# A nanobody against a papain-family domain from Onchocercidae

The target was a peptidase C1A papain C-terminal domain-containing protein from Onchocercidae, a family of parasitic nematodes.

Target sequence: MPEGDEMQLQEALANIGPISVAVDARYLSLYDRGIFTRANCSSEELDHGVLVVGYGTEEVRGKNLDYWIVKNSWGKDWGENGYFRLARNKKNMCGIASAASYPIVPKEMIMSLMD

Starting nanobody (VHH): QVQLVESGGGLVQAGGSLRLSCAVSGRTFSINAVGWFRQAPGKEREFVATILARVPFTLYADSVKGRFTISRDTAKNMVFLQMNSLKIEDTALYYCAVVVRARYYTLRGTSEADYWGQGTQVTVSS

This is the structural model for those sequences.
Amino acid sequence: MPEGDEMQLQEALANIGPISVAVDARYLSLYDRGIFTRANCSSEELDHGVLVVGYGTEEVRGKNLDYWIVKNSWGKDWGENGYFRLARNKKNMCGIASAASYPIVPKEMIMSLMD
Amino acid sequence: QVQLVESGGGLVQAGGSLRLSCAVSGRTFSINAVGWFRQAPGKEREFVATILARVPFTLYADSVKGRFTISRDTAKNMVFLQMNSLKIEDTALYYCAVVVRARYYTLRGTSEADYWGQGTQVTVSS
């Protein structure tokens, strides 16, 4: 499920480091700053590779909004110095967790190693 | 544990520049983000800038954007805040802080910080 995929991506990022993913980038050309949220961004029609480098949470208008920190390849003049922040835990926004390139480690294996 | 020691504060005229340094020691491999905060007399401690430990992604408070630059020297375990075009309202005690929790967090709020330095005073005169 999209939420489960995003949690797995978050765990992979914490354990492995930056993760190569694909996104639907059709609406990103006009992105300037802030947390990108787009209801009609596709989780299935992925057309652009990017690098997920972090995540966080920010209070916006009294609500906590989770986000991914994503490095783009459109130069430092685009977005937030070449990065963008993408809504996280919002139904796999733009397919951020759909085509991640990283080893999948079963949850039970991770928990066993932590014992 | 992580220890933080700020330096580089002082008295400077408006329009001038200062460079603050934060020496980081201890379990530095566990650090996820480093940030600068400041506290003016009678005010709450407020966010100034942050940088992720593993990539050079940075965030700045709107009030300092374009004037301040956060950077790091990972080989020396140093984080810097270059402050240009200083204004009287930049007068404050400046703190370095870090996040070490296992979650991959940026550092924007005081509650997110795990360790703090003692602070270094910056005073901007007219």

The site centred on the target's V53–E59 strand, with neighbouring strands carrying Y67, I69, Y83 and R85, and a helix and loop supplying L13, A14, G17 and P18. The nanobody met it with CDR2 and CDR3. Numbering runs sequentially along each chain, not by an antibody scheme.

All structures and binding outcomes here were computed, not measured. Each variant carried one swap in the nanobody and was compared with the template, the best design up to that point.

## L59→K

L59 in CDR2 grazed the target's Y67 and R85. Lysine was predicted to reduce affinity sharply. No reliable pose emerged, but a positive charge near R85 may have been unwelcome.

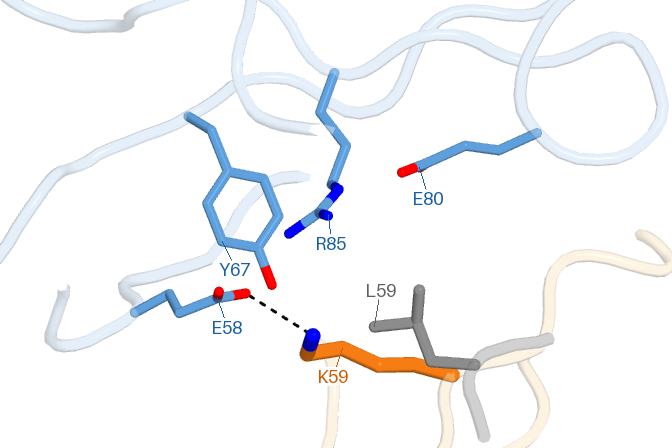
L59→K beside target Y67 and R85, with the old side chain gray, the new one orange and target residues blue. Only one of the repeated predictions is pictured each time, with dashes for its possible hydrogen bonds; only those that persist from model to model count as bonds in the text.

## Y104→R

Y104 in CDR3 only brushed the target's Y55. Modelled binding with arginine was worse than the template's. The placement became uncertain, and so faint an original contact offered little explanation.

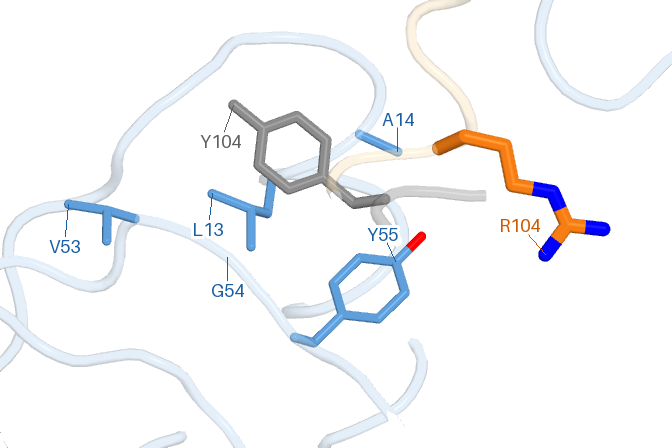
Y104→R with target L13, A14 and Y55.

## V55→R

The nanobody's V55, in CDR2, rested on the target's V53. The computed verdict on arginine was much worse binding. No dependable pose remained; a long, charged side chain probably suited this nonpolar spot poorly.

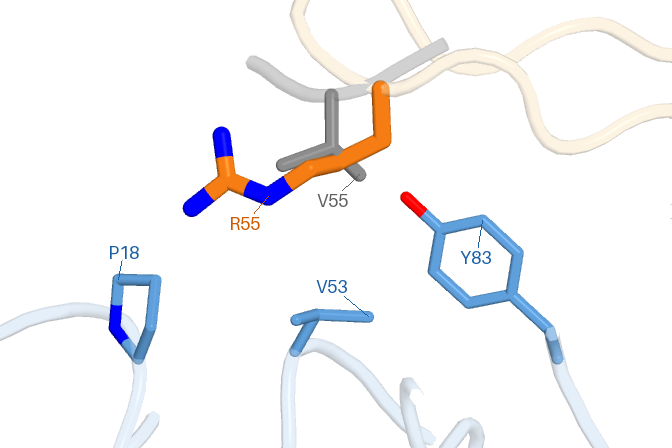
V55→R with target P18, V53 and Y83.

## V55→L

The same valine, against target V53, was swapped for leucine. This variant was expected to lose affinity, and its pose was also unresolved. Since leucine is nonpolar too, valine's compact shape seemed to matter.

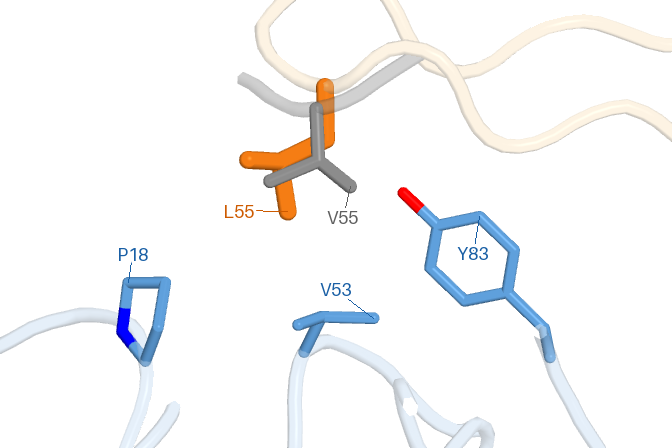
V55→L with target P18, V53 and Y83.

## Y105→R

Y105 in CDR3 lay against the target's Y55. With arginine, the modelled complex strengthened, and this variant became the template.

R105 still packed on Y55 and added a hydrogen bond to target T57, despite lying near the like-charged target R88. The pose shifted, bringing nanobody L59 onto target R85, R103 to the backbone of A14, and Y104 onto G17. The gain may have come from this reseating as much as from the bond to T57.

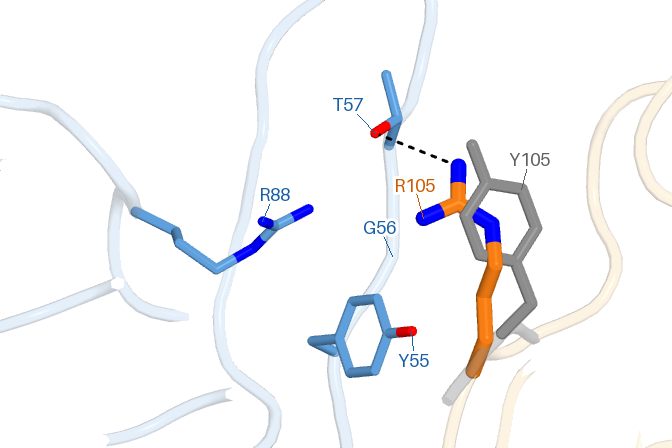
Y105→R with target Y55, T57 and R88.

## Y104→I

Nanobody Y104 now packed on target L13, G17 and P18 and made a backbone-to-backbone hydrogen bond with Y55. Isoleucine was predicted to lower affinity greatly. No trustworthy pose was found; a branched aliphatic group probably could not replace the flat ring.

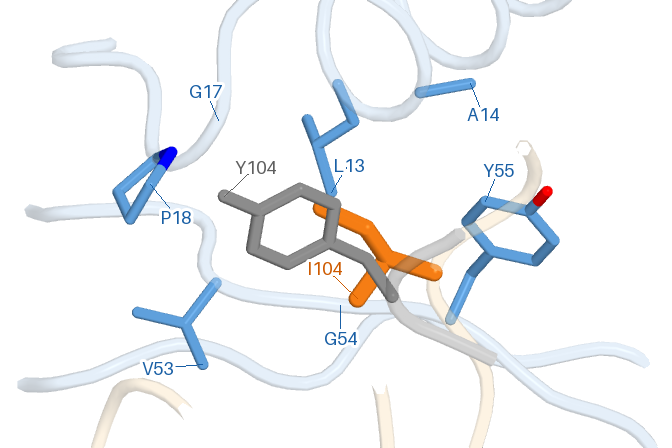
Y104→I with target L13, G17, P18 and Y55.

## R103→L

R103 in CDR3 packed on the target's A14 and hydrogen-bonded to its backbone. Predicted binding with leucine fell below the template's. The packing survived, but leucine has no side-chain donor, and the lost bond was the likely cost.

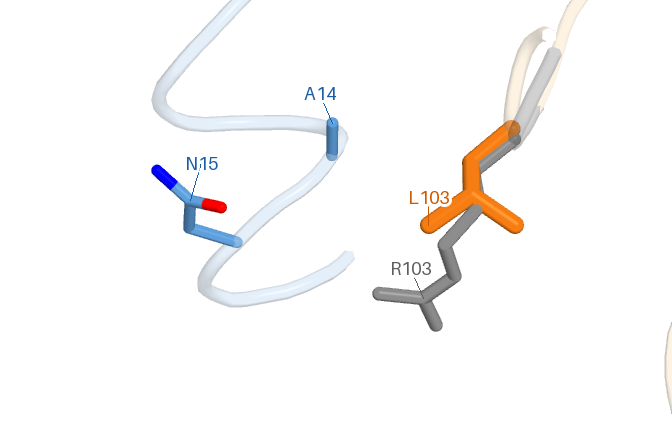
R103→L with target A14 and N15.

## G109→Q

G109 in CDR3 had no lasting contact with the target. The computed verdict on glutamine was improved binding, and the swap joined R105 in the template. Q109 packed on target T57 and hydrogen-bonded to the backbone of E59, apparently reaching a stretch of strand that glycine could not.

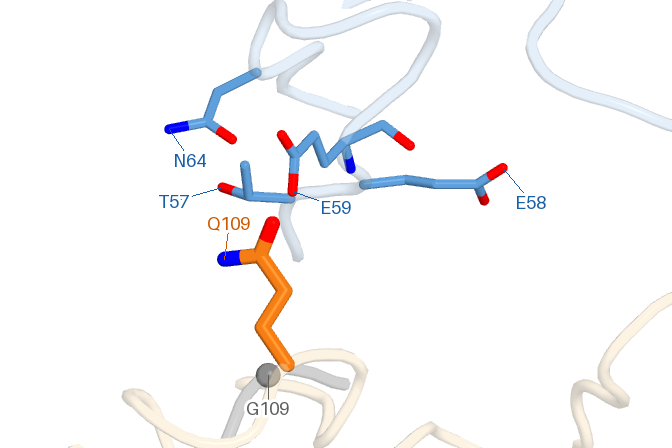
G109→Q with target T57, E58, E59 and N64.

## R105→Y

Nanobody R105, which touched target Y55 and bonded to T57, was returned to tyrosine. The variant was expected to lose much affinity.

Tyrosine packed on target L13, G54 and Y55, and the pose moved. Nanobody L52 and A102 gained contacts, but the T57 bond and R103's hold on A14 disappeared. This supported the idea that arginine helped seat the whole loop.

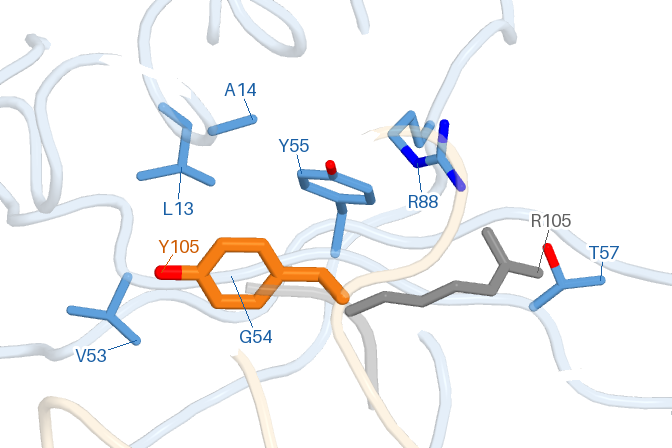
R105→Y with target L13, G54, Y55, T57 and R88.

## R103→I

Nanobody R103, bonded to the backbone of target A14, was swapped for isoleucine. The modelled complex weakened markedly. I103 merely skimmed target A14 and Y55. Losing close packing as well as the bond may explain why it fared worse than leucine had.

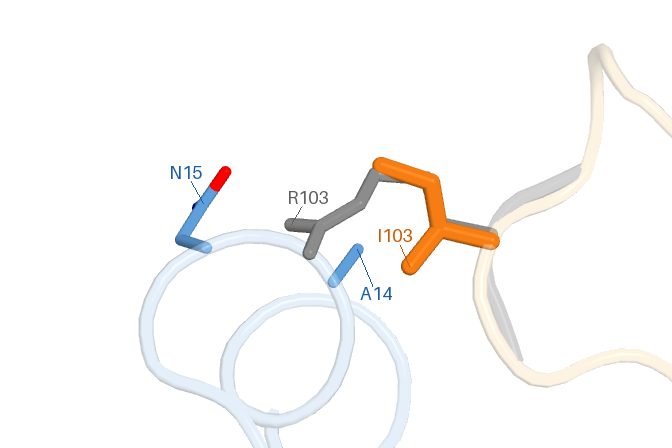
R103→I with target A14 and N15.

## F57→P

F57 in CDR2 packed on the target's I69, Y83 and R85. Proline was predicted to reduce affinity severely.

It kept I69 and Y83 but no longer reached R85. Nanobody R105 lost its bond to target T57, and R108 came near the like-charged R85; new contacts from Q109 to target E58 and N64 did not compensate. Proline's small ring probably covered too little of the patch.

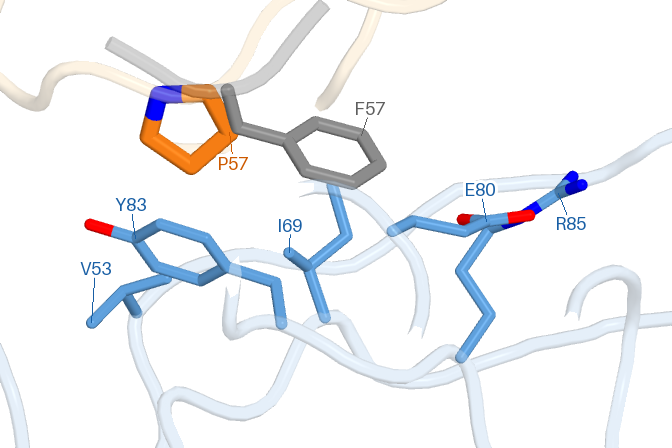
F57→P with target I69, Y83 and R85.

## L52→I

L52 in CDR2 leaned on the target's I69. Computed binding with isoleucine was poorer than the template's. I52 made no persistent contact, and nanobody R108 approached target R85, although E112 gained a bond to the target's T57 backbone. Branching closer to the main chain seemingly cost the reach to I69.

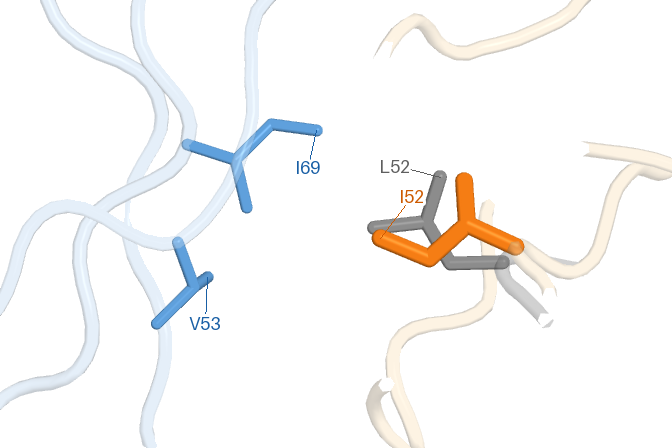
L52→I with target V53 and I69.

## Y104→F

Nanobody Y104, lying on target L13, G17 and P18, was swapped for phenylalanine. The predicted verdict was about even, and the template kept tyrosine. F104 retained that packing and the backbone bond to target Y55, suggesting that the hydroxyl contributed little.

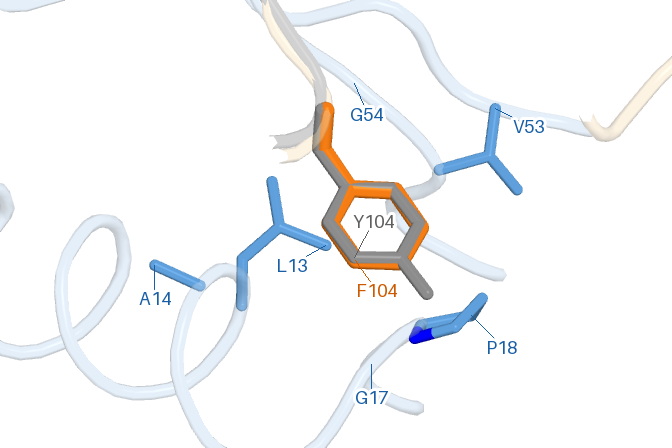
Y104→F with target L13, G17 and P18.

## Y104→H

Histidine next replaced the tyrosine on that same patch. This variant was expected to give up affinity. H104 kept target L13, G17 and the bond to Y55 but lost P18, so its smaller, more polar ring was probably a poorer cover.

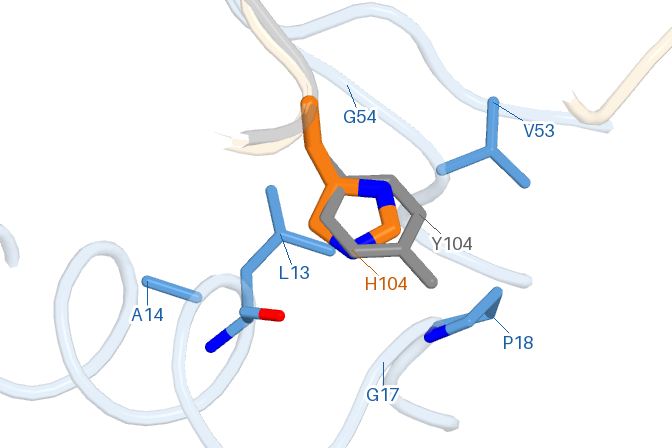
Y104→H with target L13, G17 and P18.

## A102→R

A102 in CDR3 made only glancing contact with the target's Y55. With arginine, the modelled complex weakened. R102 touched Y55 just as lightly, leaving the loss unexplained by contacts.

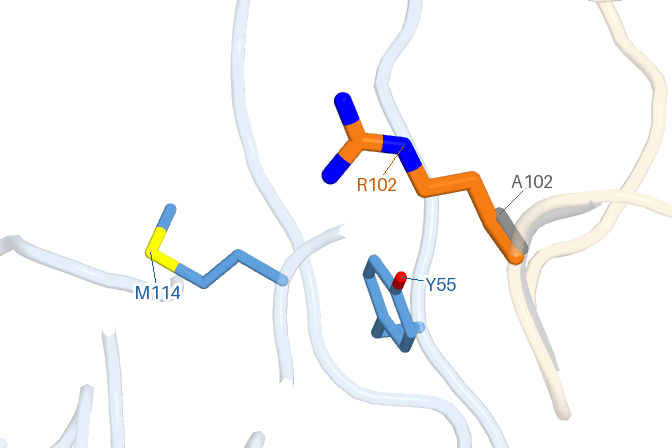
A102→R with target Y55 and M114.

## L59→Y

Nanobody L59 by now packed on the target's R85. Tyrosine was predicted to cut affinity steeply, and no convincing pose resulted. Together with the lysine variant, this hinted that the position favoured a moderately sized, nonpolar side chain.

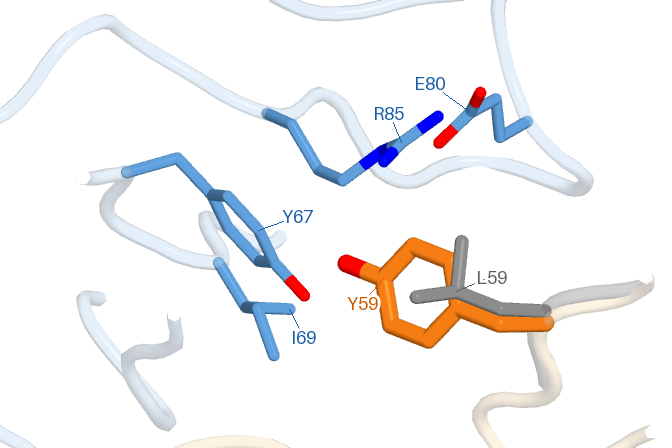
L59→Y, laid onto the earlier design's pose, with target Y67, I69 and R85.

## T106→I

T106 in CDR3 packed on the target's I69 and made a backbone-to-backbone hydrogen bond with Y55. Predicted binding with isoleucine surpassed the template's, and the swap was kept.

I106 preserved those contacts and also reached target Y67. Both residues are β-branched, a shape suited to strand pairing, so isoleucine likely maintained the backbone while adding nonpolar surface.

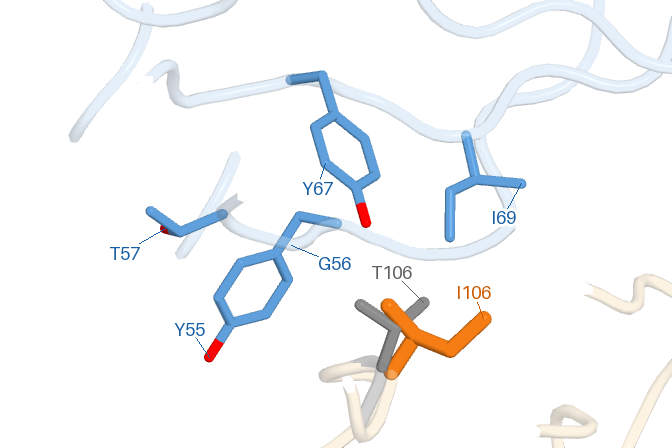
T106→I with target Y55, Y67 and I69.

## F57→M

Nanobody F57, seated on target I69, Y83 and R85, was swapped for methionine. The computed verdict was far weaker binding, with no settled pose. Like the proline result, this suggested a need for a broad aromatic face.

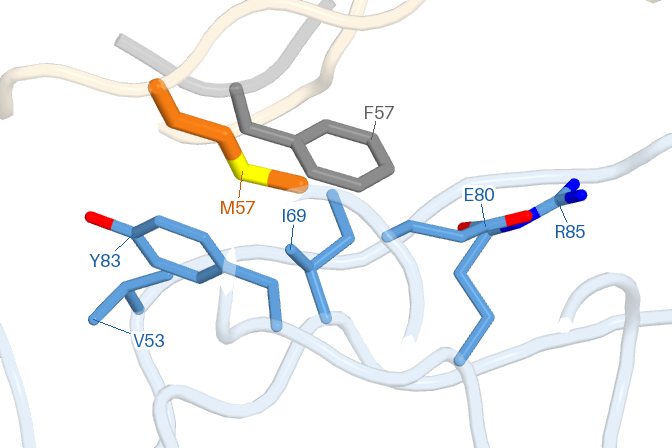
F57→M with target I69, Y83 and R85.

## The final design

The best design carried Y105→R/T106→I/G109→Q, all in CDR3. It was predicted to bind far better than the starting nanobody, with a confidently modelled interface.

Final sequence: QVQLVESGGGLVQAGGSLRLSCAVSGRTFSINAVGWFRQAPGKEREFVATILARVPFTLYADSVKGRFTISRDTAKNMVFLQMNSLKIEDTALYYCAVVVRARYRILRQTSEADYWGQGTQVTVSS

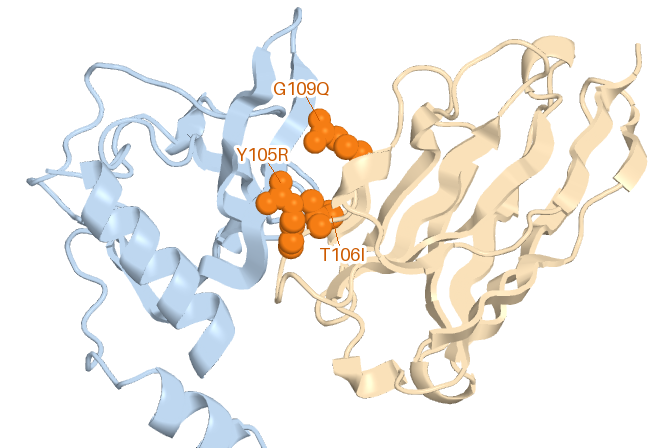
The final complex, with the target pale blue, the nanobody pale orange and the side chains differing from the start as orange spheres.

## What this target wants from a binder

The predictions favoured a CDR3 paired with the backbone of target Y55 through nanobody positions 104 and 106. Position 104 needed tyrosine or phenylalanine over target L13, G17 and P18, while 106 did better with isoleucine against Y67 and I69. Arginine was preferred at 103, bonding to target A14, and at 105, bonding to T57. Nanobody R108 formed a salt bridge with target E58 but was never varied. Glutamine at 109 helped when introduced, though its contacts did not persist in the final model.

In CDR2, the predictions favoured the original nonpolar residues: L52 on target I69, V55 on V53 and Y83, F57 on I69, Y83 and R85, and L59 on R85. They argued against even conservative swaps at nanobody positions 52 and 55, against new positive charges at 55, 59, 102 or 104, against tyrosine at 59, and against giving up the aromatic rings at 57 and 104 or the arginines at 103 and 105.